# A nanobody against a Campylobacter DUF4878 protein

The starting design is a 123-residue nanobody (VHH) set against the helices and strands of a DUF4878 domain-containing protein from an unclassified Campylobacter.

Target sequence: MKKVFLSAIAMVFLAGCGQSPEEVVKSYVDSVGCKGDIEKGASLVYLSESQMKDEATKRKVESKLDSMSGTTTRDAMRRGGCKTIEITDKNIGKDAGRMKVKITFGDGTTEELDARVRKNHQGDWKVVWR

Starting design: DVQLVESGGGLVQPGGSLRLSCAASGFTFSLNAMGWFRQAPGKEREFIGAIRTSDGYTFYAVSEWGRFTISRDNSKNTLYLQMNSLRPEDTAVYYCAATSGLFGFLFEAFQYWGQGTLVTVSS

Computed backbone of the complex, before any changes:
């Protein structure tokens, strides 16, 4: 009698607010760089509207991230894992931005890097490679 | 502290091949990756590919398939880019880049850059 049909109501959420550009950058670094979650990381990479429809491009992005992630996750493990990911500087415009990111590892070492983001045709912030 | 110098650019005919070199000097022991970028006139700089210095694993940008090969001579701290089947759209300034931080890969954010070497593909 009781049904699990509640899933139909929860199935479509209009979470029209995407993640902030800062959250996207942190999530990308964490998923790809720290944890090796390639599928999540690939979802955060900027693609044009036509590229989003191209399955070959999606597979190439995942392959590239997988190769990058193998290096960074191993490095992070040697350094005691990722402890914190901080945005230490930013300049975010209407549709694009740049940030400085500071990663602190479990052994107390750090790494700083530059990140770029762009808003896609759906209004979602994504990481840009360059 | 780290210096990168590209060489091997020049004029080449369509369909031709060219090998670029990048000599690294200075405090190169700390480098964890080296790579190649290019910038055509009026365009943004684009990533070609990179090599991890610890084990020689190479990876390439999504748009660069089969025509370009990255290799490295560890004994000389020299990075190479072999370019085959060149086309006029490959005309660009080619830059060598390197980094000691491995997370820079995630954004193609490299710490050290060469001055560039011009490749012109034209009849």
């Amino acid at each position: 009698m009781k049904k699990v049909f509640l899933s139909a109501i929860a199935m479509v959420f209009l979470a029209g607010c995407g993640q902030s550009p800062e959250e996207v950058v942190k999530s990308y670094v964490d998923s790809v760089g720290c944890k090796g979650d390639i599928e999540k990381g690939a979802s955060l990479v900027y693609l044009s509207e036509s590229q989003m429809k191209d399955e070959a491009t999606k597979r190439k992005v995942e392959s590239k991230l997988d190769s990058m992630s193998g290096t960074t996750t191993r490095d992070a493990m040697r350094r005691g894992g990722c402890k914190t990911i901080e945005i230490t500087d930013k300049n975010i415009g209407k549709d694009a931005g740049r940030m400085k990111v500071k990663i602190t590892f479990g052994d107390g070492t750090t790494e700083e890097l530059d990140a770029r983001v762009r808003k896609n045709h759906q209004g979602d912030w994504k990481v840009v490679w360059r | 502290d780290v210096q990168l110098v590209e060489s091997g650019g020049g004029l080449v005919q369509p369909g031709g091949s060219l090998r670029l070199s990048c000599a690294a000097s200075g405090f190169t022991f700390s480098l964890n990756a080296m790579g190649w970028f290019r910038q055509a006139p009026g365009k943004e700089r684009e990533f070609i590919g990179a090599i991890r210095t610890s084990d020689g694993y190479t990876f390439y940008a999504v748009s660069e398939w089969g025509r370009f090969t990255i290799s490295r001579d560890n004994s000389k701290n020299t990075l190479y880019l072999q370019m085959n089947s060149l086309r006029p759209e490959d005309t660009a300034v080619y830059y060598c880049a390197a980094t000691s931080g491995l997370f820079g890969f995630l954004f193609e954010a490299f710490q050290y850059w060469g001055q560039g070497t011009l490749v012109t593909v034209s009849s």

Numbering is sequential along each chain and follows no antibody scheme. All structures and binding outcomes here are computed predictions, not measurements.

In the binder's CDR3 loop, F103, L106 and F107 lie among largely hydrophobic target residues, including Y28, V29, I103 and L113, while binder E108 forms a salt bridge with target K64. CDR2 meets the target helix bearing S67 and T71, and the framework reaches target K60, K64, R116 and R130. Each mutant is made from and compared with the current lead, initially this design.

## CDR3 and its neighbours

Problem: If R52L+L106R goes into the binder, is the complex more or less stable?

Solution: Much less stable, by prediction. Binder R52 hydrogen-bonds to target T71, and binder L106 nestles against target Y28, V32, G33 and T72. The mutant cannot be placed reliably. Burying a charge at 106 is a plausible cause, but the substitutions are not separated.

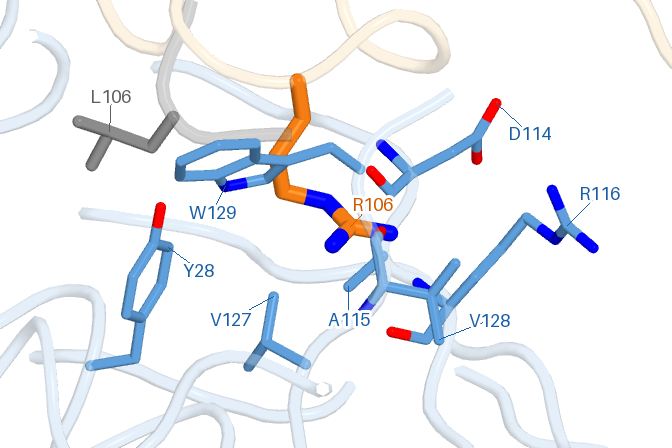
L106R is overlaid on the earlier pose, with the old side chain gray, the new one orange, and target residues including Y28, V127 and W129 blue. Each close-up shows one of several predicted models, with close polar atoms joined by dashes; the text follows the consensus of the predictions, so the two can differ.

Problem: Is the F107Y mutant going to bind the target worse?

Solution: Yes, it is predicted to bind far worse. Binder F107 sits among target Y28, V29, L113, A115 and V127, whereas tyrosine yields no dependable pose. This greasy pocket probably lacks room or a polar partner for the added hydroxyl.

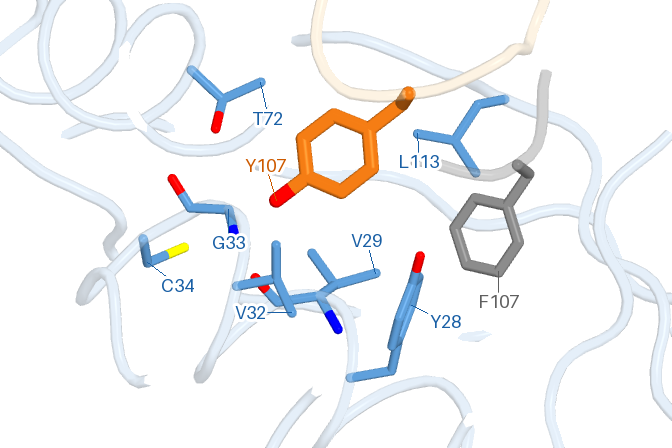
F107Y is overlaid on the earlier pose near target Y28, V29 and L113.

Problem: What is the binding outcome of L102K?

Solution: Impaired binding is predicted. Binder L102 rests against target T71 and D75. Lysine might seem a match for that aspartate, but the mutant's placement is uncertain, suggesting that nonpolar contact serves better here.

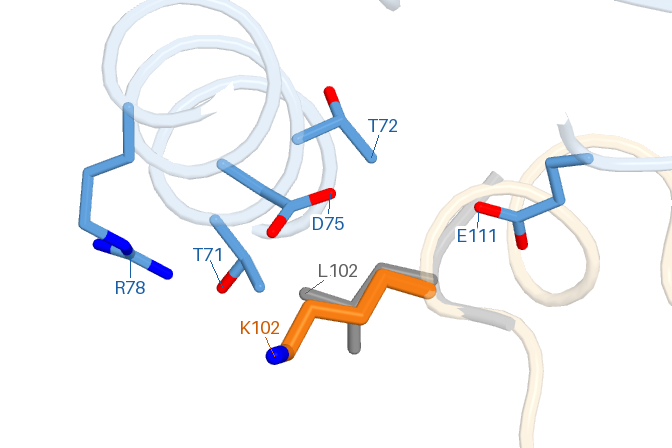
L102K is shown with target T71, D75 and R78.

Problem: Does G101S+F105L reduce the binder's affinity for the target?

Solution: No, predicted affinity increases, and this becomes the current lead. Binder S101 hydrogen-bonds to target E111, which glycine only grazes, although binder G104 loses its backbone bond to that residue. At binder position 105, contact with target T71 gives way to a slight brush with target M68. The new hydroxyl may explain the gain, but neither substitution is tested alone.

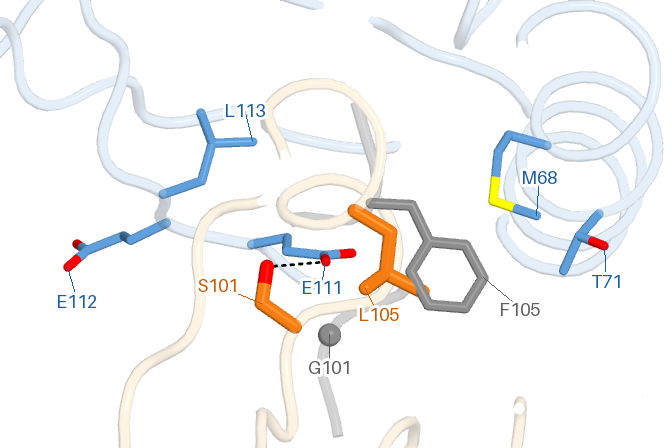
G101S+F105L is shown with target M68, T71 and E111.

Problem: With L106H in the binder, is the complex more or less stable?

Solution: The modelled complex is far less stable. Binder L106 lies against target Y28, M68 and T72, with backbone hydrogen bonds to target Y28 and W129. Histidine leaves no trustworthy pose, probably because a polar ring suits this hydrophobic site poorly.

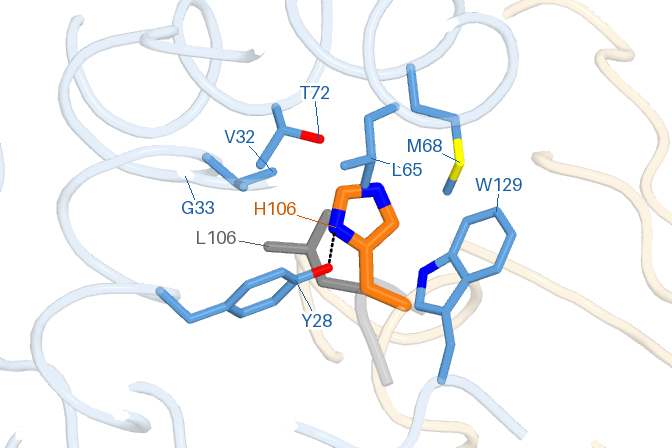
L106H is shown with target Y28, M68, T72 and W129.

## Around binder position 103

Problem: Is the F103L+F107Y mutant going to bind worse?

Solution: Yes, far worse in the prediction. Binder F103 fills a pocket that includes target V29, G33, T72, I103 and F105, while binder F107 occupies the neighbouring one. The mutant has no reliable placement. F107Y is very damaging alone in the starting design and could account for this.

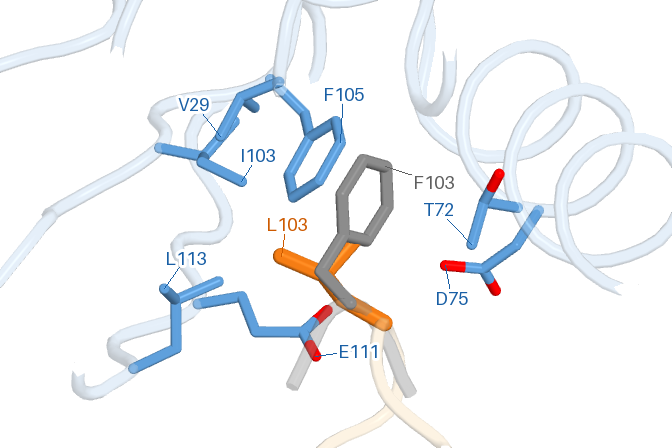
F103L is overlaid on the earlier pose near target V29, I103 and F105.

Problem: How does binding fare with F103P?

Solution: Predicted binding is severely impaired. Besides filling its pocket, binder F103 makes a backbone hydrogen bond to target E111. Proline gives no credible pose, perhaps because its constrained backbone distorts the loop.

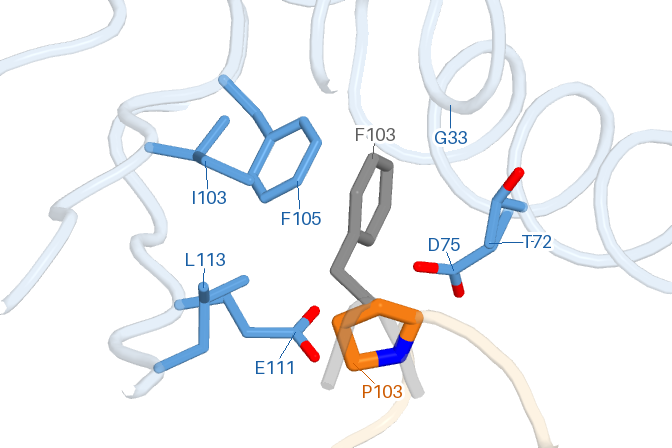
F103P is overlaid on the earlier pose near target T72, I103 and E111.

Problem: Does F103Y+E108Q reduce affinity?

Solution: Yes, computed affinity decreases. Binder Y103 hydrogen-bonds to target D75 and the backbone of target T72 and A76, but loses contact with target V29, G33, C34 and C82. Binder Q108 stays against target W129 without the salt bridge to target K64. Binder S101 also loses its hydrogen bond, binder L106 leaves target Y28 and M68, and binder R45 nears the like-charged target R130. The new bonds apparently fail to compensate, and either substitution could be responsible.

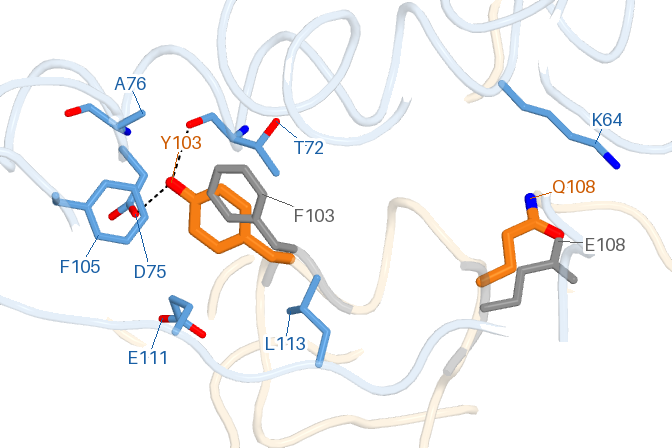
F103Y+E108Q is shown with target K64, T72, D75 and A76.

Problem: If F103L goes in alone, is the complex more or less stable?

Solution: It is predicted to be less stable. Leucine stays in the pocket and reaches target L113, but gives up target V29, C34, A76 and C82 and the backbone bond to target E111. Its shape may suit this lead less well, though the lost contacts alone do not establish the cause.

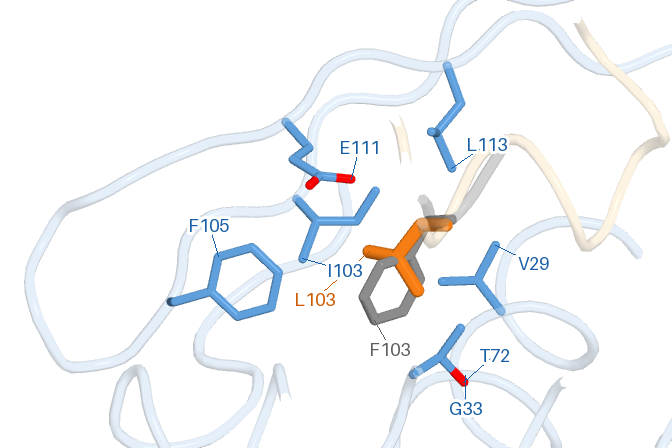
F103L is shown with target V29, I103, F105 and L113.

## CDR2 and the flanks of CDR3

Problem: Is the F59V+S101E mutant going to bind worse?

Solution: Yes, much worse binding is expected. In the lead, binder F59 leans on target K64 and M68, and binder S101 hydrogen-bonds to target E111. The mutant's pose is unresolved. Glutamate may repel target E111, and valine may be too short to reach the helix, but their shares are unknown.

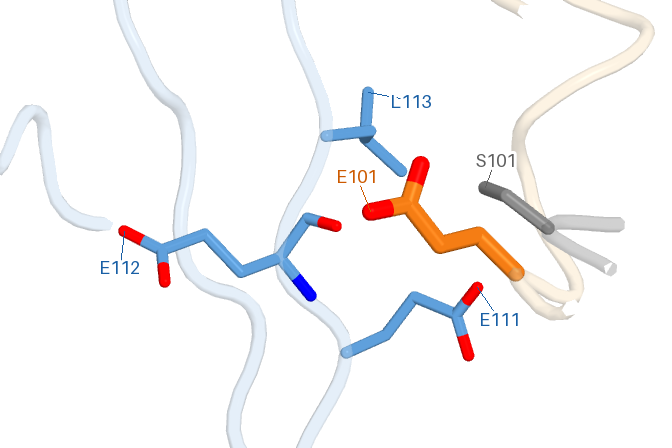
S101E is shown with target E111, E112 and L113.

Problem: What is the binding outcome of R52I?

Solution: Predicted binding is essentially unchanged, and the lead stays. Isoleucine loses the hydrogen bond to target T71 and only skims that residue, while binder S101 gains contact with target E111. The arginine's bond appears to bring little net benefit.

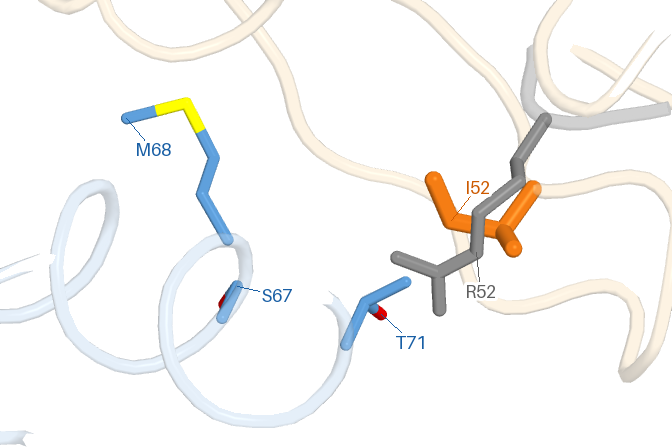
R52I is shown with target S67, M68 and T71.

Problem: Does A109N reduce affinity?

Solution: No, modelled affinity increases, making this the current lead. Alanine hardly reaches target D114, whereas asparagine lies against it and hydrogen-bonds to its backbone. A neutral amide plausibly suits this acidic stretch of strand. Binder F107 also gains contact with target D114, and binder F103 trades target V29 for L113 while losing its backbone bond to target E111.

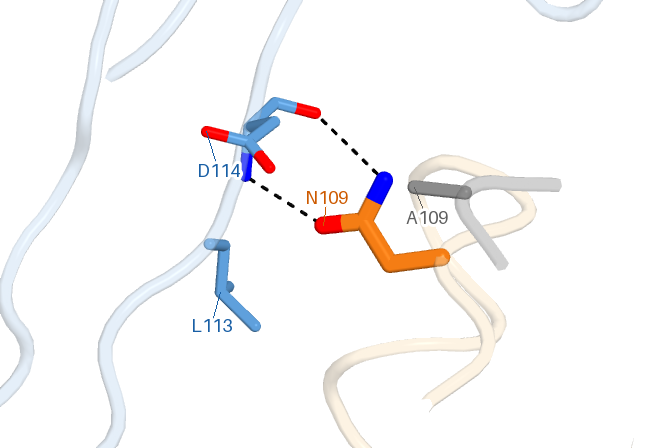
A109N is shown with target L113 and D114.

Problem: If R52G goes into the binder, is the complex more or less stable?

Solution: Far more stable, by prediction, and this becomes the current lead. Arginine's hydrogen bonds to target S67 disappear, along with most of its contact with target T71. Instead, binder D55 meets and hydrogen-bonds to that threonine, and binder Y57 reaches target G70. Target E111 loses its hydrogen bond to binder S101 and its packing with binder F103. Removing the side chain may let CDR2 settle against the helix in a way that bulky isoleucine does not.

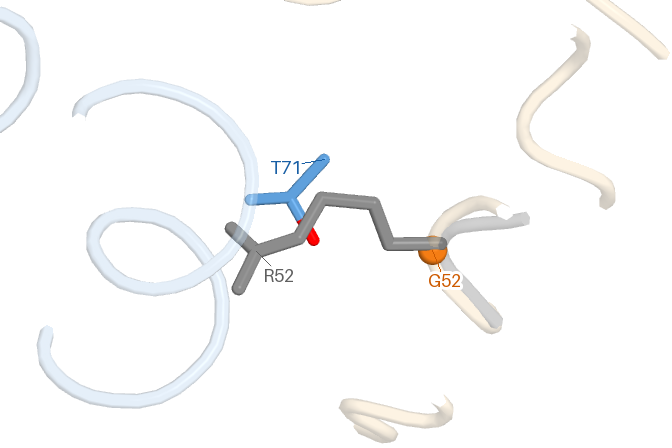
R52G is shown near target T71, with the old binder overlaid on the new pose.

Problem: Is the T58Q mutant going to bind worse?

Solution: No, it is predicted to bind about equally, so the lead stays. Both residues bond to target S67 through their backbone, which probably makes the side chain secondary. Binder D55 loses its hold on target T71, and binder Y57 leaves target S67, without evident cost.

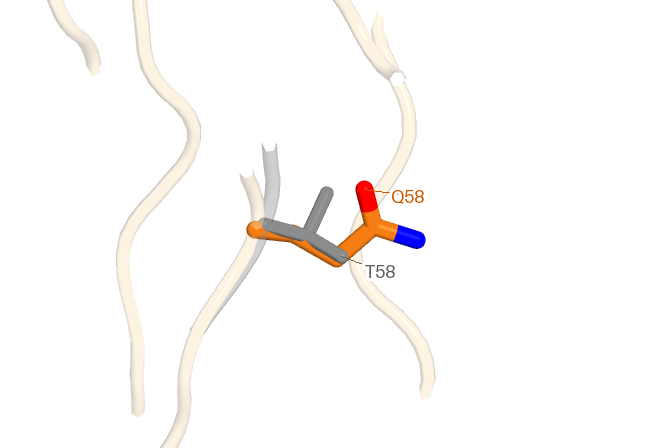
T58Q is shown with no target residue close enough to draw.

## CDR3 along the target strand

Problem: How does binding fare with F103V?

Solution: Computed binding is about the same, and the lead is kept. Valine touches target I103, F105, E111 and L113 but loses the pocket's helical side. The backbone bonds from binder positions 102 and 103 to target E111 go, while binder S101 regains its bond there. The contacts do not explain why valine is tolerated when leucine is costly, though the lead has changed in between.

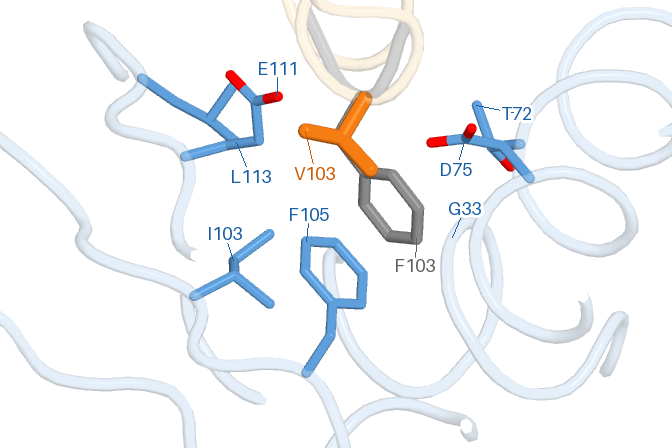
F103V is shown with target I103, F105, E111 and L113.

Problem: Does S101M+F103M reduce affinity?

Solution: No, predicted affinity seems steady, and the lead stays. Binder M101 rests against target E111 as serine does. Binder M103 covers less of the pocket but keeps target G33, T72, I103 and F105 and the backbone bond to target E111, while binder L102 leaves target T71. Flexible, nonpolar methionine appears an adequate stand-in in this pairing.

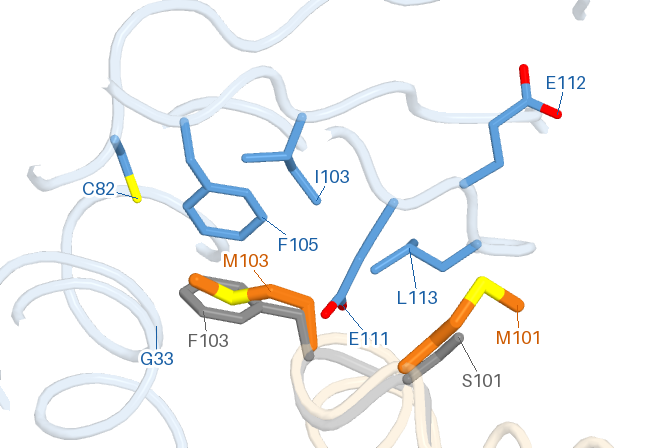
S101M+F103M is shown with target G33, I103, F105 and E111.

Problem: With L105F+N109D in the binder, is the complex more or less stable?

Solution: The modelled complex is much less stable. In the lead, binder L105 contacts target T71 and binder N109 bonds to the backbone of target D114. The mutant cannot be positioned with confidence. Aspartate lacks the amide's hydrogen-bond donor and may repel target D114, but the restored phenylalanine could also contribute.

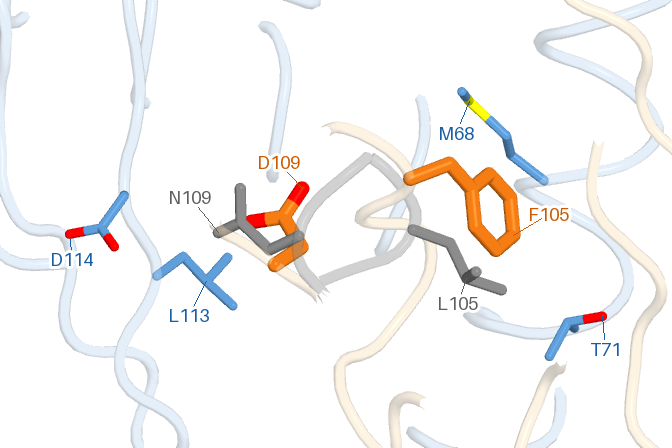
L105F+N109D is overlaid on the earlier pose near target M68, T71 and D114.

## The whole interface

The best design carries R52G+G101S+F105L+A109N. It has a confidently modelled interface and is predicted to bind far better than the start.

Final design: DVQLVESGGGLVQPGGSLRLSCAASGFTFSLNAMGWFRQAPGKEREFIGAIGTSDGYTFYAVSEWGRFTISRDNSKNTLYLQMNSLRPEDTAVYYCAATSSLFGLLFENFQYWGQGTLVTVSS

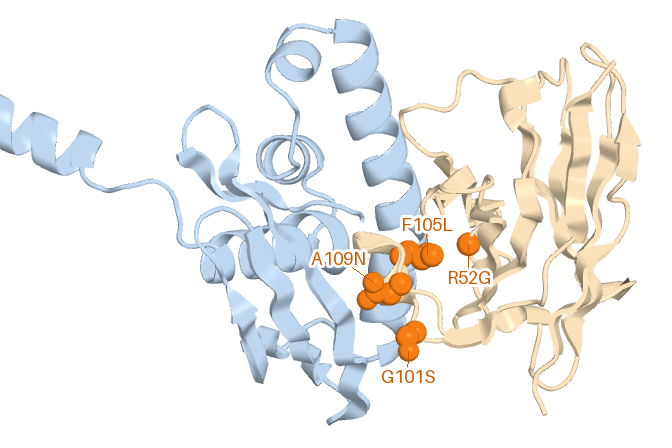
The final complex shows the target in pale blue and the binder in pale orange, with side chains that differ from the start as orange spheres.

The predictions favor a hydrophobic CDR3 core, with leucine at binder positions 102 and 106 and phenylalanine at 107. Phenylalanine also suits binder position 103, although the final lead tolerates valine there, or methionine alongside S101M.

Around that core, they favor neutral binder residues facing the target's acidic strand: asparagine at 109, and serine at 101 in combination with leucine at 105. In CDR2 they favor glycine at 52, with binder D55, Y57 and F59 lying along the target helix. Binder E108 keeps its salt bridge to target K64, though its separate value is untested.

They disfavor charged or polar side chains at binder positions 102, 106 and 107, and proline or, in an earlier lead, leucine at 103. On the weaker evidence of paired substitutions, they also disfavor acidic residues facing target E111 and D114.